A nanobody against Streptococcus PqqD

The target is the coenzyme PQQ biosynthesis protein PqqD from Streptococcus, or possibly one domain of it. The site combines a helical surface, where hydrophobic side chains lie among acidic ones, with a neighboring loop and strands.

Target sequence: MYTFSNNISWQKINDYIYIVNESTGQIYYLDHISKYIWEAIDNSIEISSVIQELSDTYNLNNAQLNKDVFSFLIELQKEGLLL

Starting nanobody: QVQLQESGGGLVQAGGSLTLSCAVSGLTSSAYKVGWFRQAPGKEREFVAAIYSIDGRTYYTDSVKGRFTISRDNAKNTVFLQMNSLKPEDTAVYYCAAGRILNGRIPDSLDAYDYWGQGTQVTVSS

Predicted structure:
């Protein structure tokens, strides 16, 4: 279960989501499946369901995709974008 | 361990063509991108093109659109950069790079790529 940090702002612009960490001023851009995952968090969709859908859509190995997605989520927490 | 090896560089006359190859091995990520960057003498390394593994989506810097094509083979272990209508300003060392798609970076940023080749020289004479 993931929650956005209280100290960010973000918006969808064309093919990207851009995020500002209001505490540091750092700017991040999400595209492709990174954007999809962010939007799923915004809509309170379980990450396990997102991984299954991405695995099916792109014919990806589910176990490896799981590792990659959770590694990405840890990075977002480290950057102060998720709690 | 991940390894990237560029090949196909050389000397070519303006208006000519070259194909660069990037052999990729050891990459274990389910979703990755391969990019080409170039560095002319005295300049910073700049983005040229990228291809995404999961759907083959491509990106190009404006100055090469319509002249360069990035692609990969069916075995998906080699990425190509077809360079047509070459100009002297295309002269540079060309680098292949690979990175995770899931990293919060856009494909034309250097820090979107975790692994780099050693480069291959392309020289376009007038």
């Amino acid at each position: 279960m993931y929650t956005f940090s209280n100290n960010i702002s973000w918006q969808k612009i064309n093919d990207y989501i851009y995020i500002v960490n209001e505490s540091t001023g750092q700017i991040y851009y999400l595209d492709h499946i990174s954007k999809y995952i962010w939007e799923a968090i915004d809509n309170s969709i379980e990450i396990s369901s997102v991984i299954q859908e991405l695995s099916d859509t792109y014919n990806l190995n589910n176990a490896q995709l799981n590792k990659d997605v959770f590694s990405f989520l840890i990075e977002l927490q480290k950057e102060g974008l998720l709690l | 361990q991940v390894q990237l090896q560029e090949s196909g560089g050389g000397l070519v006359q303006a208006g000519g063509s070259l194909t660069l190859s990037c052999a990729v091995s050891g990459l274990t990520s389910s979703a990755y991108k391969v990019g080409w960057f170039r560095q002319a003498p005295g300049k910073e390394r700049e983005f040229v093109a990228a291809i995404y593994s999961i759907d083959g989506r491509t990106y190009y810097t404006d100055s090469v659109k319509g002249r360069f094509t990035i692609s990969r083979d069916n075995a998906k272990n080699t990425v190509f950069l077809q360079m047509n209508s070459l100009k002297p300003e295309d002269t540079a060392v060309y680098y292949c790079a690979a990175g995770r798609i899931l990293n919060g970076r856009i494909p034309d940023s250097l820090d979107a790529y975790d692994y780099w080749g050693q480069g291959t020289q392309v020289t376009v004479s007038s």

Numbering is sequential along each chain, with no antibody scheme applied. At the start, the binder's CDR1 hydrogen bonds to target D68 through S29 and S30, while CDR2 gathers around target H32. In CDR3, L102 lies against the helices and I106 against target Y16 and Y29.

All structures and binding effects here are model predictions, so experiments might show something different. Each round modifies the baseline, meaning the best design so far, and is compared with it.

1. S to H at position 30, Y to H at position 52 and I to V at position 54 are together expected to hurt badly. The original residues hold target D68, D31 and the patch around I33, respectively. The variant has no reliable placement, so the loss cannot be traced to one mutation. The baseline stays.

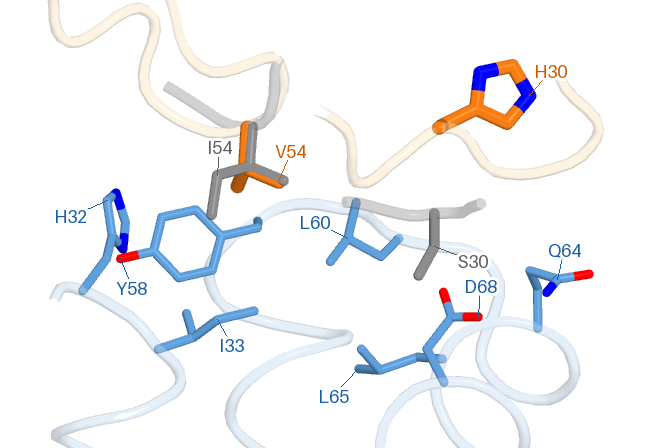
Binder S to H at 30 and I to V at 54, overlaid on the earlier pose near target H32, I33, Y58 and D68, with old side chains gray, new ones orange and target residues blue. Here and below, any dashes link polar atoms that lie close in one sampled model; the text counts only contacts that most of the models share.

2. Y to A at position 32 underperforms in silico and is dropped. The binder's Y32 has no steady contact with the target, yet without it the pose becomes uncertain. Contacts do not explain this, though the ring may support the binder's own loops.

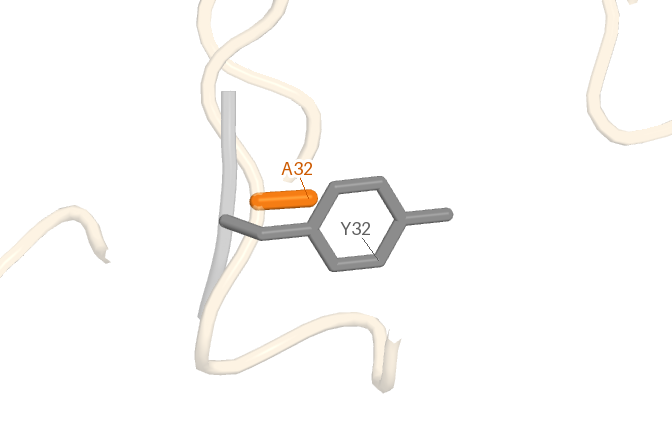
Binder Y to A at 32, with no target residue near enough to draw.

3. Y to H at position 59 makes essentially no difference to the calculation. Either ring only grazes target Y16 and D31, so little seems to be at stake in this pose. Tyrosine stays.

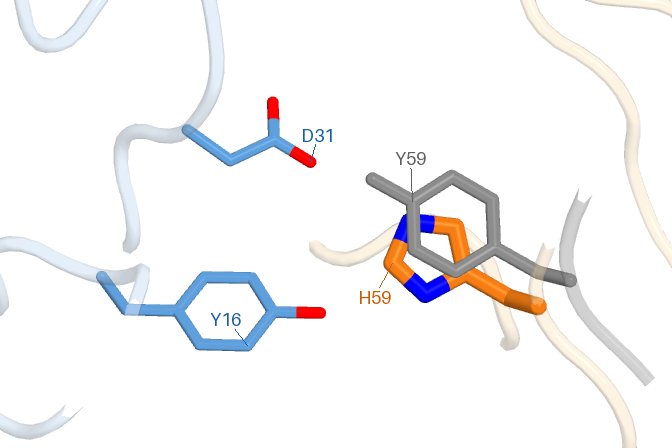
Binder Y to H at 59, beside target Y16 and D31.

4. S to H at position 29 is disfavored by the calculation. Serine's hydrogen bond to target D68 gives way to bonds with the backbone of target N59 and N61, and binder A31 settles against target L60. The larger side chain may fit this spot less comfortably, and it is not kept.

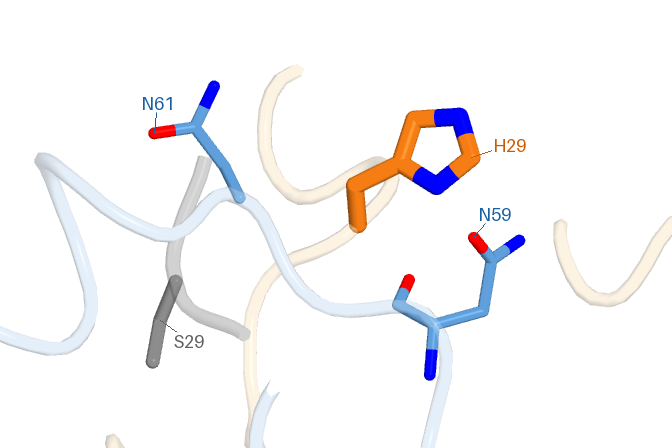
Binder S to H at 29 near target N59 and N61, with the old binder overlaid on the new pose.

5. D to E at position 55, N to R at position 103 and R to K at position 105 are jointly expected to hurt. The longer acid leaves target H32 for Y58. The new arginine forms a salt bridge with target E75, while position 105 remains peripheral. Losing the H32 bond may outweigh that gain, though no mutation is isolated. The baseline is unchanged.

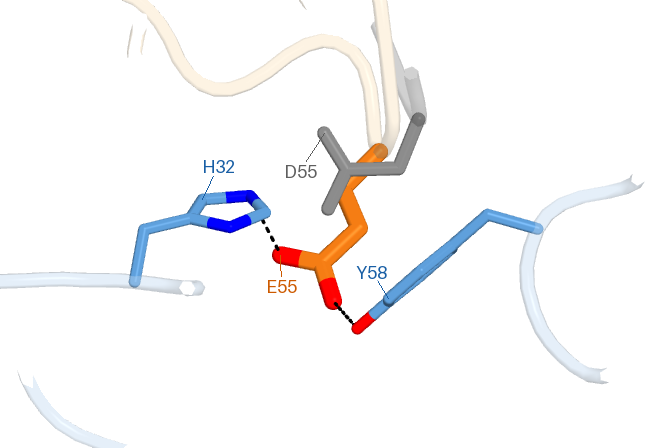
Binder D to E at 55, with target H32 and Y58.

6. I to W at position 54 underperforms severely in silico and is discarded. Isoleucine nestles among target H32, I33, Y58 and L60, whereas the tryptophan variant finds no dependable pose. The indole is probably too large for that space.

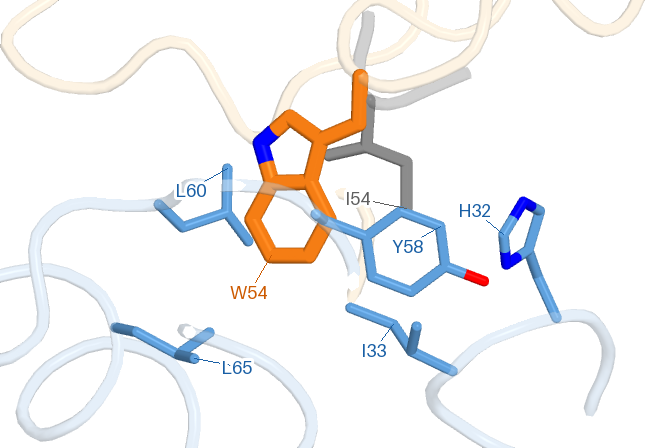
Binder I to W at 54, overlaid on the earlier pose among target H32, I33, Y58, L60 and L65.

7. S to G at position 29, R to I at position 100 and G to L at position 104 are strongly favored by the calculation. Where glycine only skimmed the surface, L104 now rests on target Y28, F72, E75 and L76. I100 leans on target D68, and G29 trades its predecessor's D68 bond for a backbone bond with target N61. Covering a largely hydrophobic patch with leucine is a plausible source of the gain, but the credit belongs to the set. All three enter the baseline.

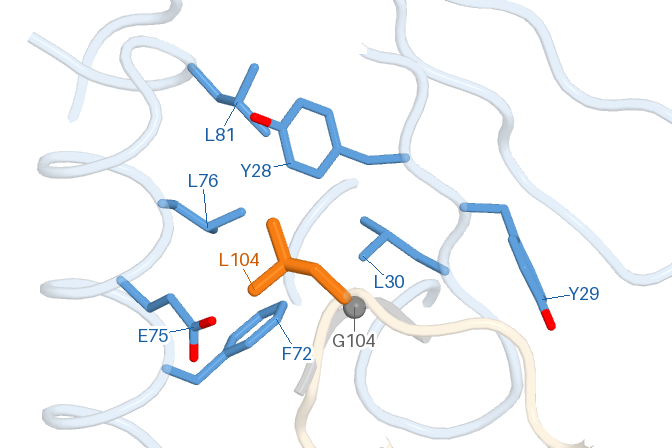
Binder G to L at 104, among target Y28, F72, E75, L76 and L81.

8. N to R at position 103, this time alone, outperforms the baseline in silico and is carried forward. The backbone bond from this position to target S34 disappears, and arginine only brushes target L30, S34, F72 and E75. Elsewhere, binder K33 forms a salt bridge with target D31, and binder Y59 bonds to target D15. L104 leaves target F72 but gains a backbone bond to E75, while I100 comes off target D68. The benefit may come from this resettling, or from positive charge near an acidic surface.

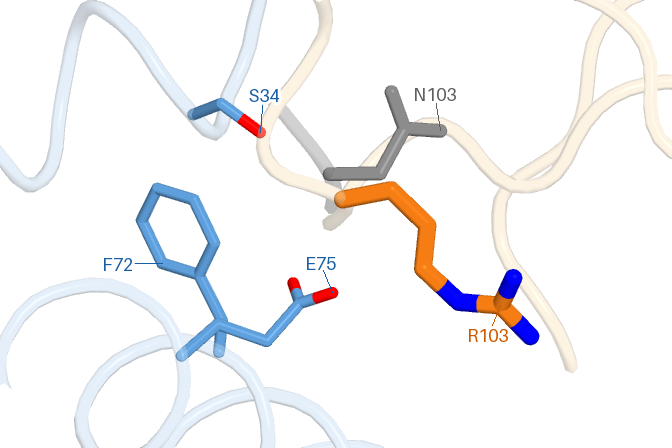
Binder N to R at 103, near target S34, F72 and E75.

9. S to D at position 30, I to D at position 101 and R to L at position 105 together underperform in silico and are set aside. The aspartate at 30 reaches target L60 and N61, and L105 preserves arginine's contacts with target Y29. D101 bonds to target H32 but brings negative charge close to target D31. That repulsion is a likely cost, as is the lost bond between binder Y59 and target D15.

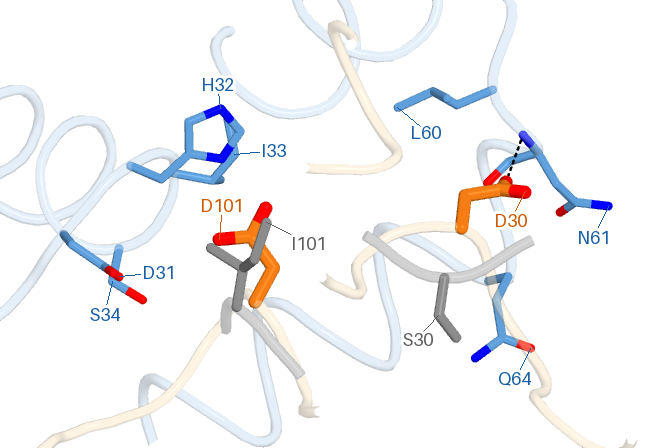
Binder I to D at 101 and S to D at 30, with target D31, H32, S34, L60 and N61.

10. L to I at position 102, R to N at position 103 and L to G at position 104 are expected to hurt greatly. Isoleucine keeps most of leucine's contacts but no longer rests on target S34. The other mutations undo earlier changes, uncovering the patch around target Y28 and L76, and the links to target D15 and D31 gained in round 8 vanish. This fits an important role for L104 without proving it. The baseline stands.

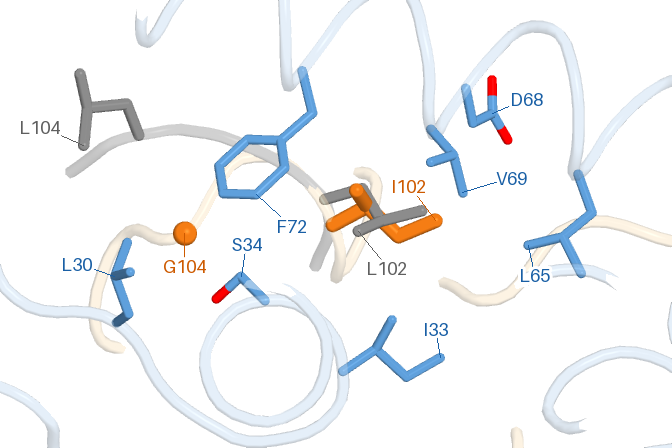
Binder L to I at 102 and L to G at 104, with target L30, I33, S34, V69 and F72.

11. The calculation disfavors L to F at position 102, R to D at position 105 and P to V at position 107. Phenylalanine reaches further, to target I37, L54 and L65. However, D105 loses the backbone bond to target Y29, and V107 gives up proline's seat on target I27 and Y29. Loosening this strand edge may cost more than the deeper packing returns. None is kept.

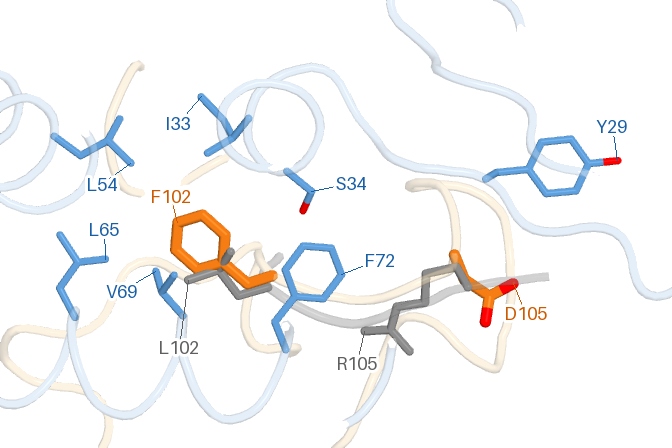
Binder L to F at 102 and R to D at 105, with target Y29, I33, L54, L65 and F72.

12. I to L at position 54, D to Y at position 55 and P to A at position 107 are heavily disfavored by the calculation. Both CDR2 positions let go of target H32, with tyrosine lying on target Y58 instead. Alanine bonds to the backbone of target I27 but leaves Y29. The weakened hold on H32 is one reasonable suspect, and the baseline is retained.

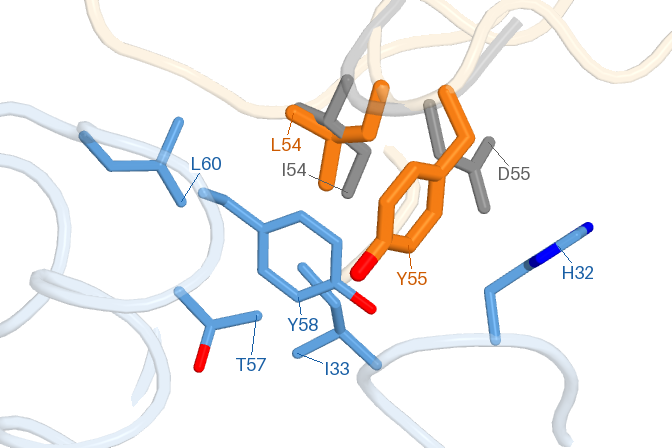
Binder I to L at 54 and D to Y at 55, with target H32, I33, Y58 and L60.

13. R to Y at position 57, L to I at position 104 and P to S at position 107 underperform by a wide margin in silico. Position 57 remains marginal, and isoleucine keeps leucine's contacts except for target L81. Serine replaces proline's packing with a backbone bond to target Y29, and binder Y59 releases target D15. These modest losses may add up, but they do not clearly explain so large a drop. The set is rejected.

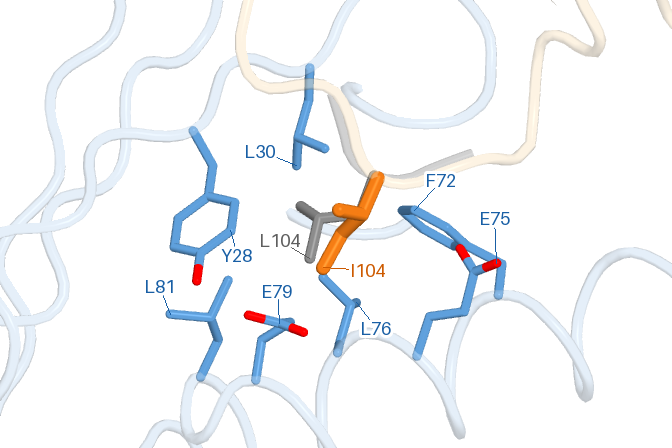
Binder L to I at 104, among target Y28, E75, L76, E79 and L81.

14. Y to N at position 52, D to L at position 55 and L to Q at position 102 are expected to do serious harm and are not adopted. They replace the residues that bond to target D31 and H32, and substitute a polar amide for the leucine against target I33, V69 and F72. No trustworthy pose emerges, and any of these changes could be responsible.

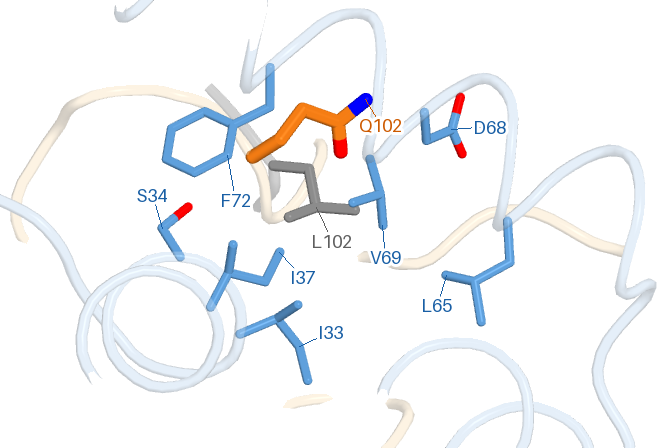
Binder L to Q at 102, with target I33, S34, V69 and F72.

15. A to G at position 31 is neutral in silico, so alanine stays. Its faint contact with target I33 and L60 goes, as does binder I54's contact with L60. Binder S30 perhaps compensates by engaging target L65 and D68.

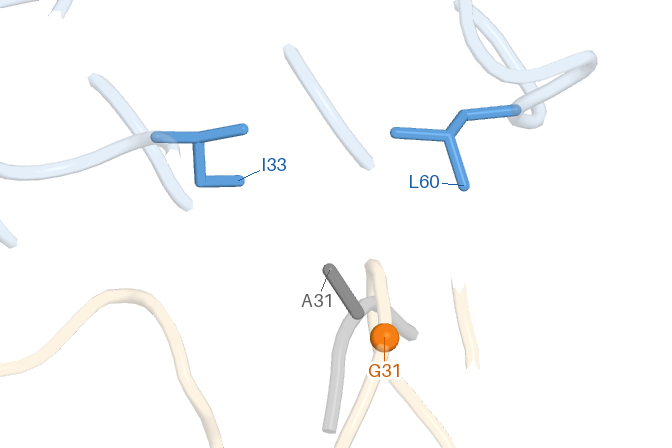
Binder A to G at 31, near target I33 and L60.

16. The calculation strongly disfavors R to N at position 57, R to F at position 103 and P to T at position 107. Both arginines touch the target only lightly, and their replacements do no more. Threonine shifts from target I27 to Y18 while keeping Y29, and binder Y59 loses target D15. Removing positive charge near an acidic surface may contribute, as may losing proline's rigidity. The baseline holds.

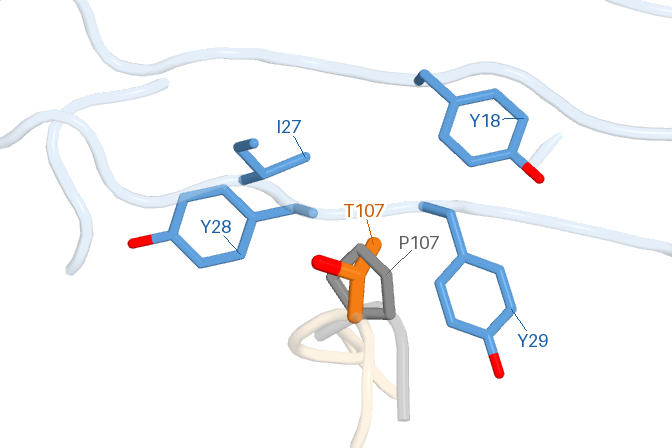
Binder P to T at 107, with target Y18, I27, Y28 and Y29.

17. D to F at position 55, on its own, is expected to hurt substantially and is dropped. The ring lies against target H32 and Y58 but cannot replace aspartate's hydrogen bond to H32. Binder I54 also slips off H32, binder K33 loses target D31, and binder Y59 loses target D15. This suggests that the short acid positions the surrounding interface, consistent with the poorer showing of the other variants changed here.

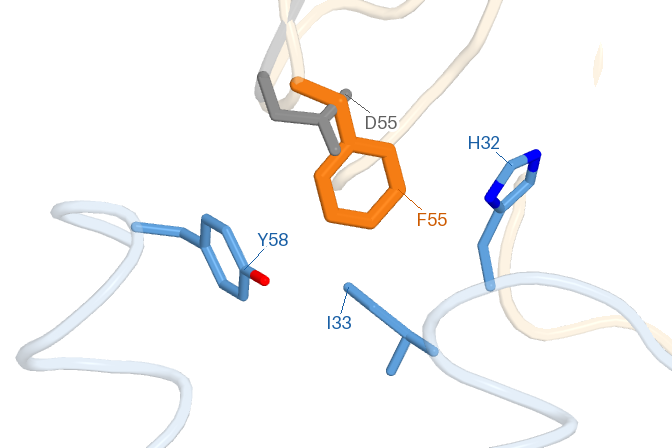
Binder D to F at 55, beside target H32, I33 and Y58.

18. D to I at position 55, Y to W at position 59 and L to D at position 102 drastically underperform in silico, leaving the baseline in place. They replace the hydrogen-bond partners of target H32 and D15 and put an acid where leucine meets hydrophobic residues and target D68. Each is a plausible liability, but the pose is too uncertain to inspect.

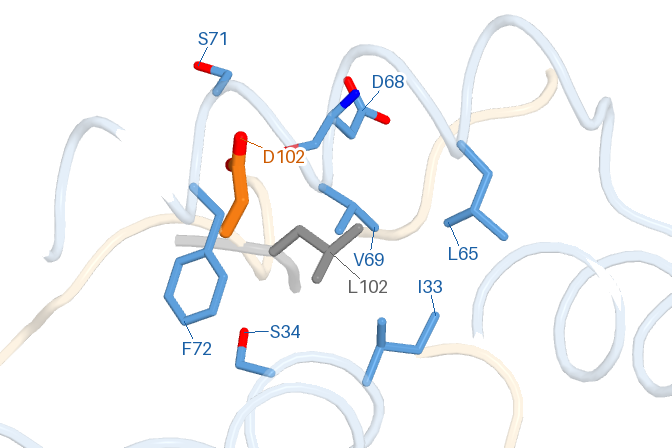
Binder L to D at 102, with target I33, D68, V69 and F72.

19. I to P at position 54, Y to F at position 59 and L to F at position 104 are sharply disfavored by the calculation. Proline no longer reaches target I33 or L60, and F59 lacks the hydroxyl that bonds to target D15. F104 covers much of leucine's patch but loses target L81 and the backbone bond to E75. The damage is probably shared, and none is kept.

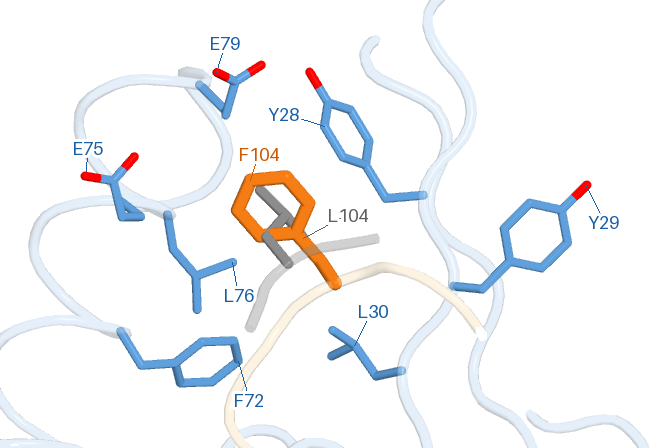
Binder L to F at 104, among target Y28, F72, E75, L76 and E79.

The best design is the baseline from round 8, carrying S to G at position 29, R to I at position 100, N to R at position 103 and G to L at position 104. It far outperforms the start in silico, and its interface is predicted with confidence.

Final nanobody: QVQLQESGGGLVQAGGSLTLSCAVSGLTGSAYKVGWFRQAPGKEREFVAAIYSIDGRTYYTDSVKGRFTISRDNAKNTVFLQMNSLKPEDTAVYYCAAGIILRLRIPDSLDAYDYWGQGTQVTVSS

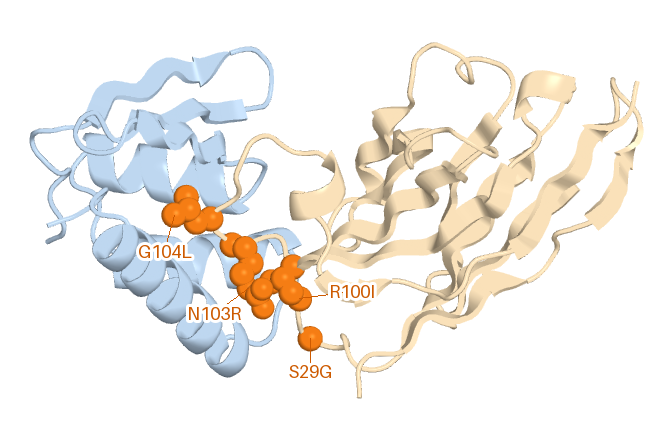
The whole final complex, with the target pale blue, the binder pale orange and side chains that differ from the start as orange spheres.

For this target, the predictions favor medium-sized aliphatic side chains on three patches. Binder I54 sits among target H32, I33, Y58 and L60. L102 lies between target I33, V69 and F72, and L104 covers the surface around target Y28, L76 and L81. Tryptophan at 54 is clearly disfavored, while the evidence at 102 and 104 comes from combined mutations.

Around these patches, the predictions favor specific polar pairings: binder D55 with target H32, binder Y52 and K33 with target D31, and binder Y59 with target D15. Backbone bonds from binder I101 to target S34 and from binder R105 to target Y29 tie down CDR3, with proline at 107 resting on the strand. Arginine is preferred to asparagine at 103 despite its light contact.

The calculations argue against trading the short acid at 55 for a bulky hydrophobe, or stripping the ring from binder position 32. More tentatively, they argue against acids near target D31 or D68, polar side chains at 102, and replacing the proline at 107.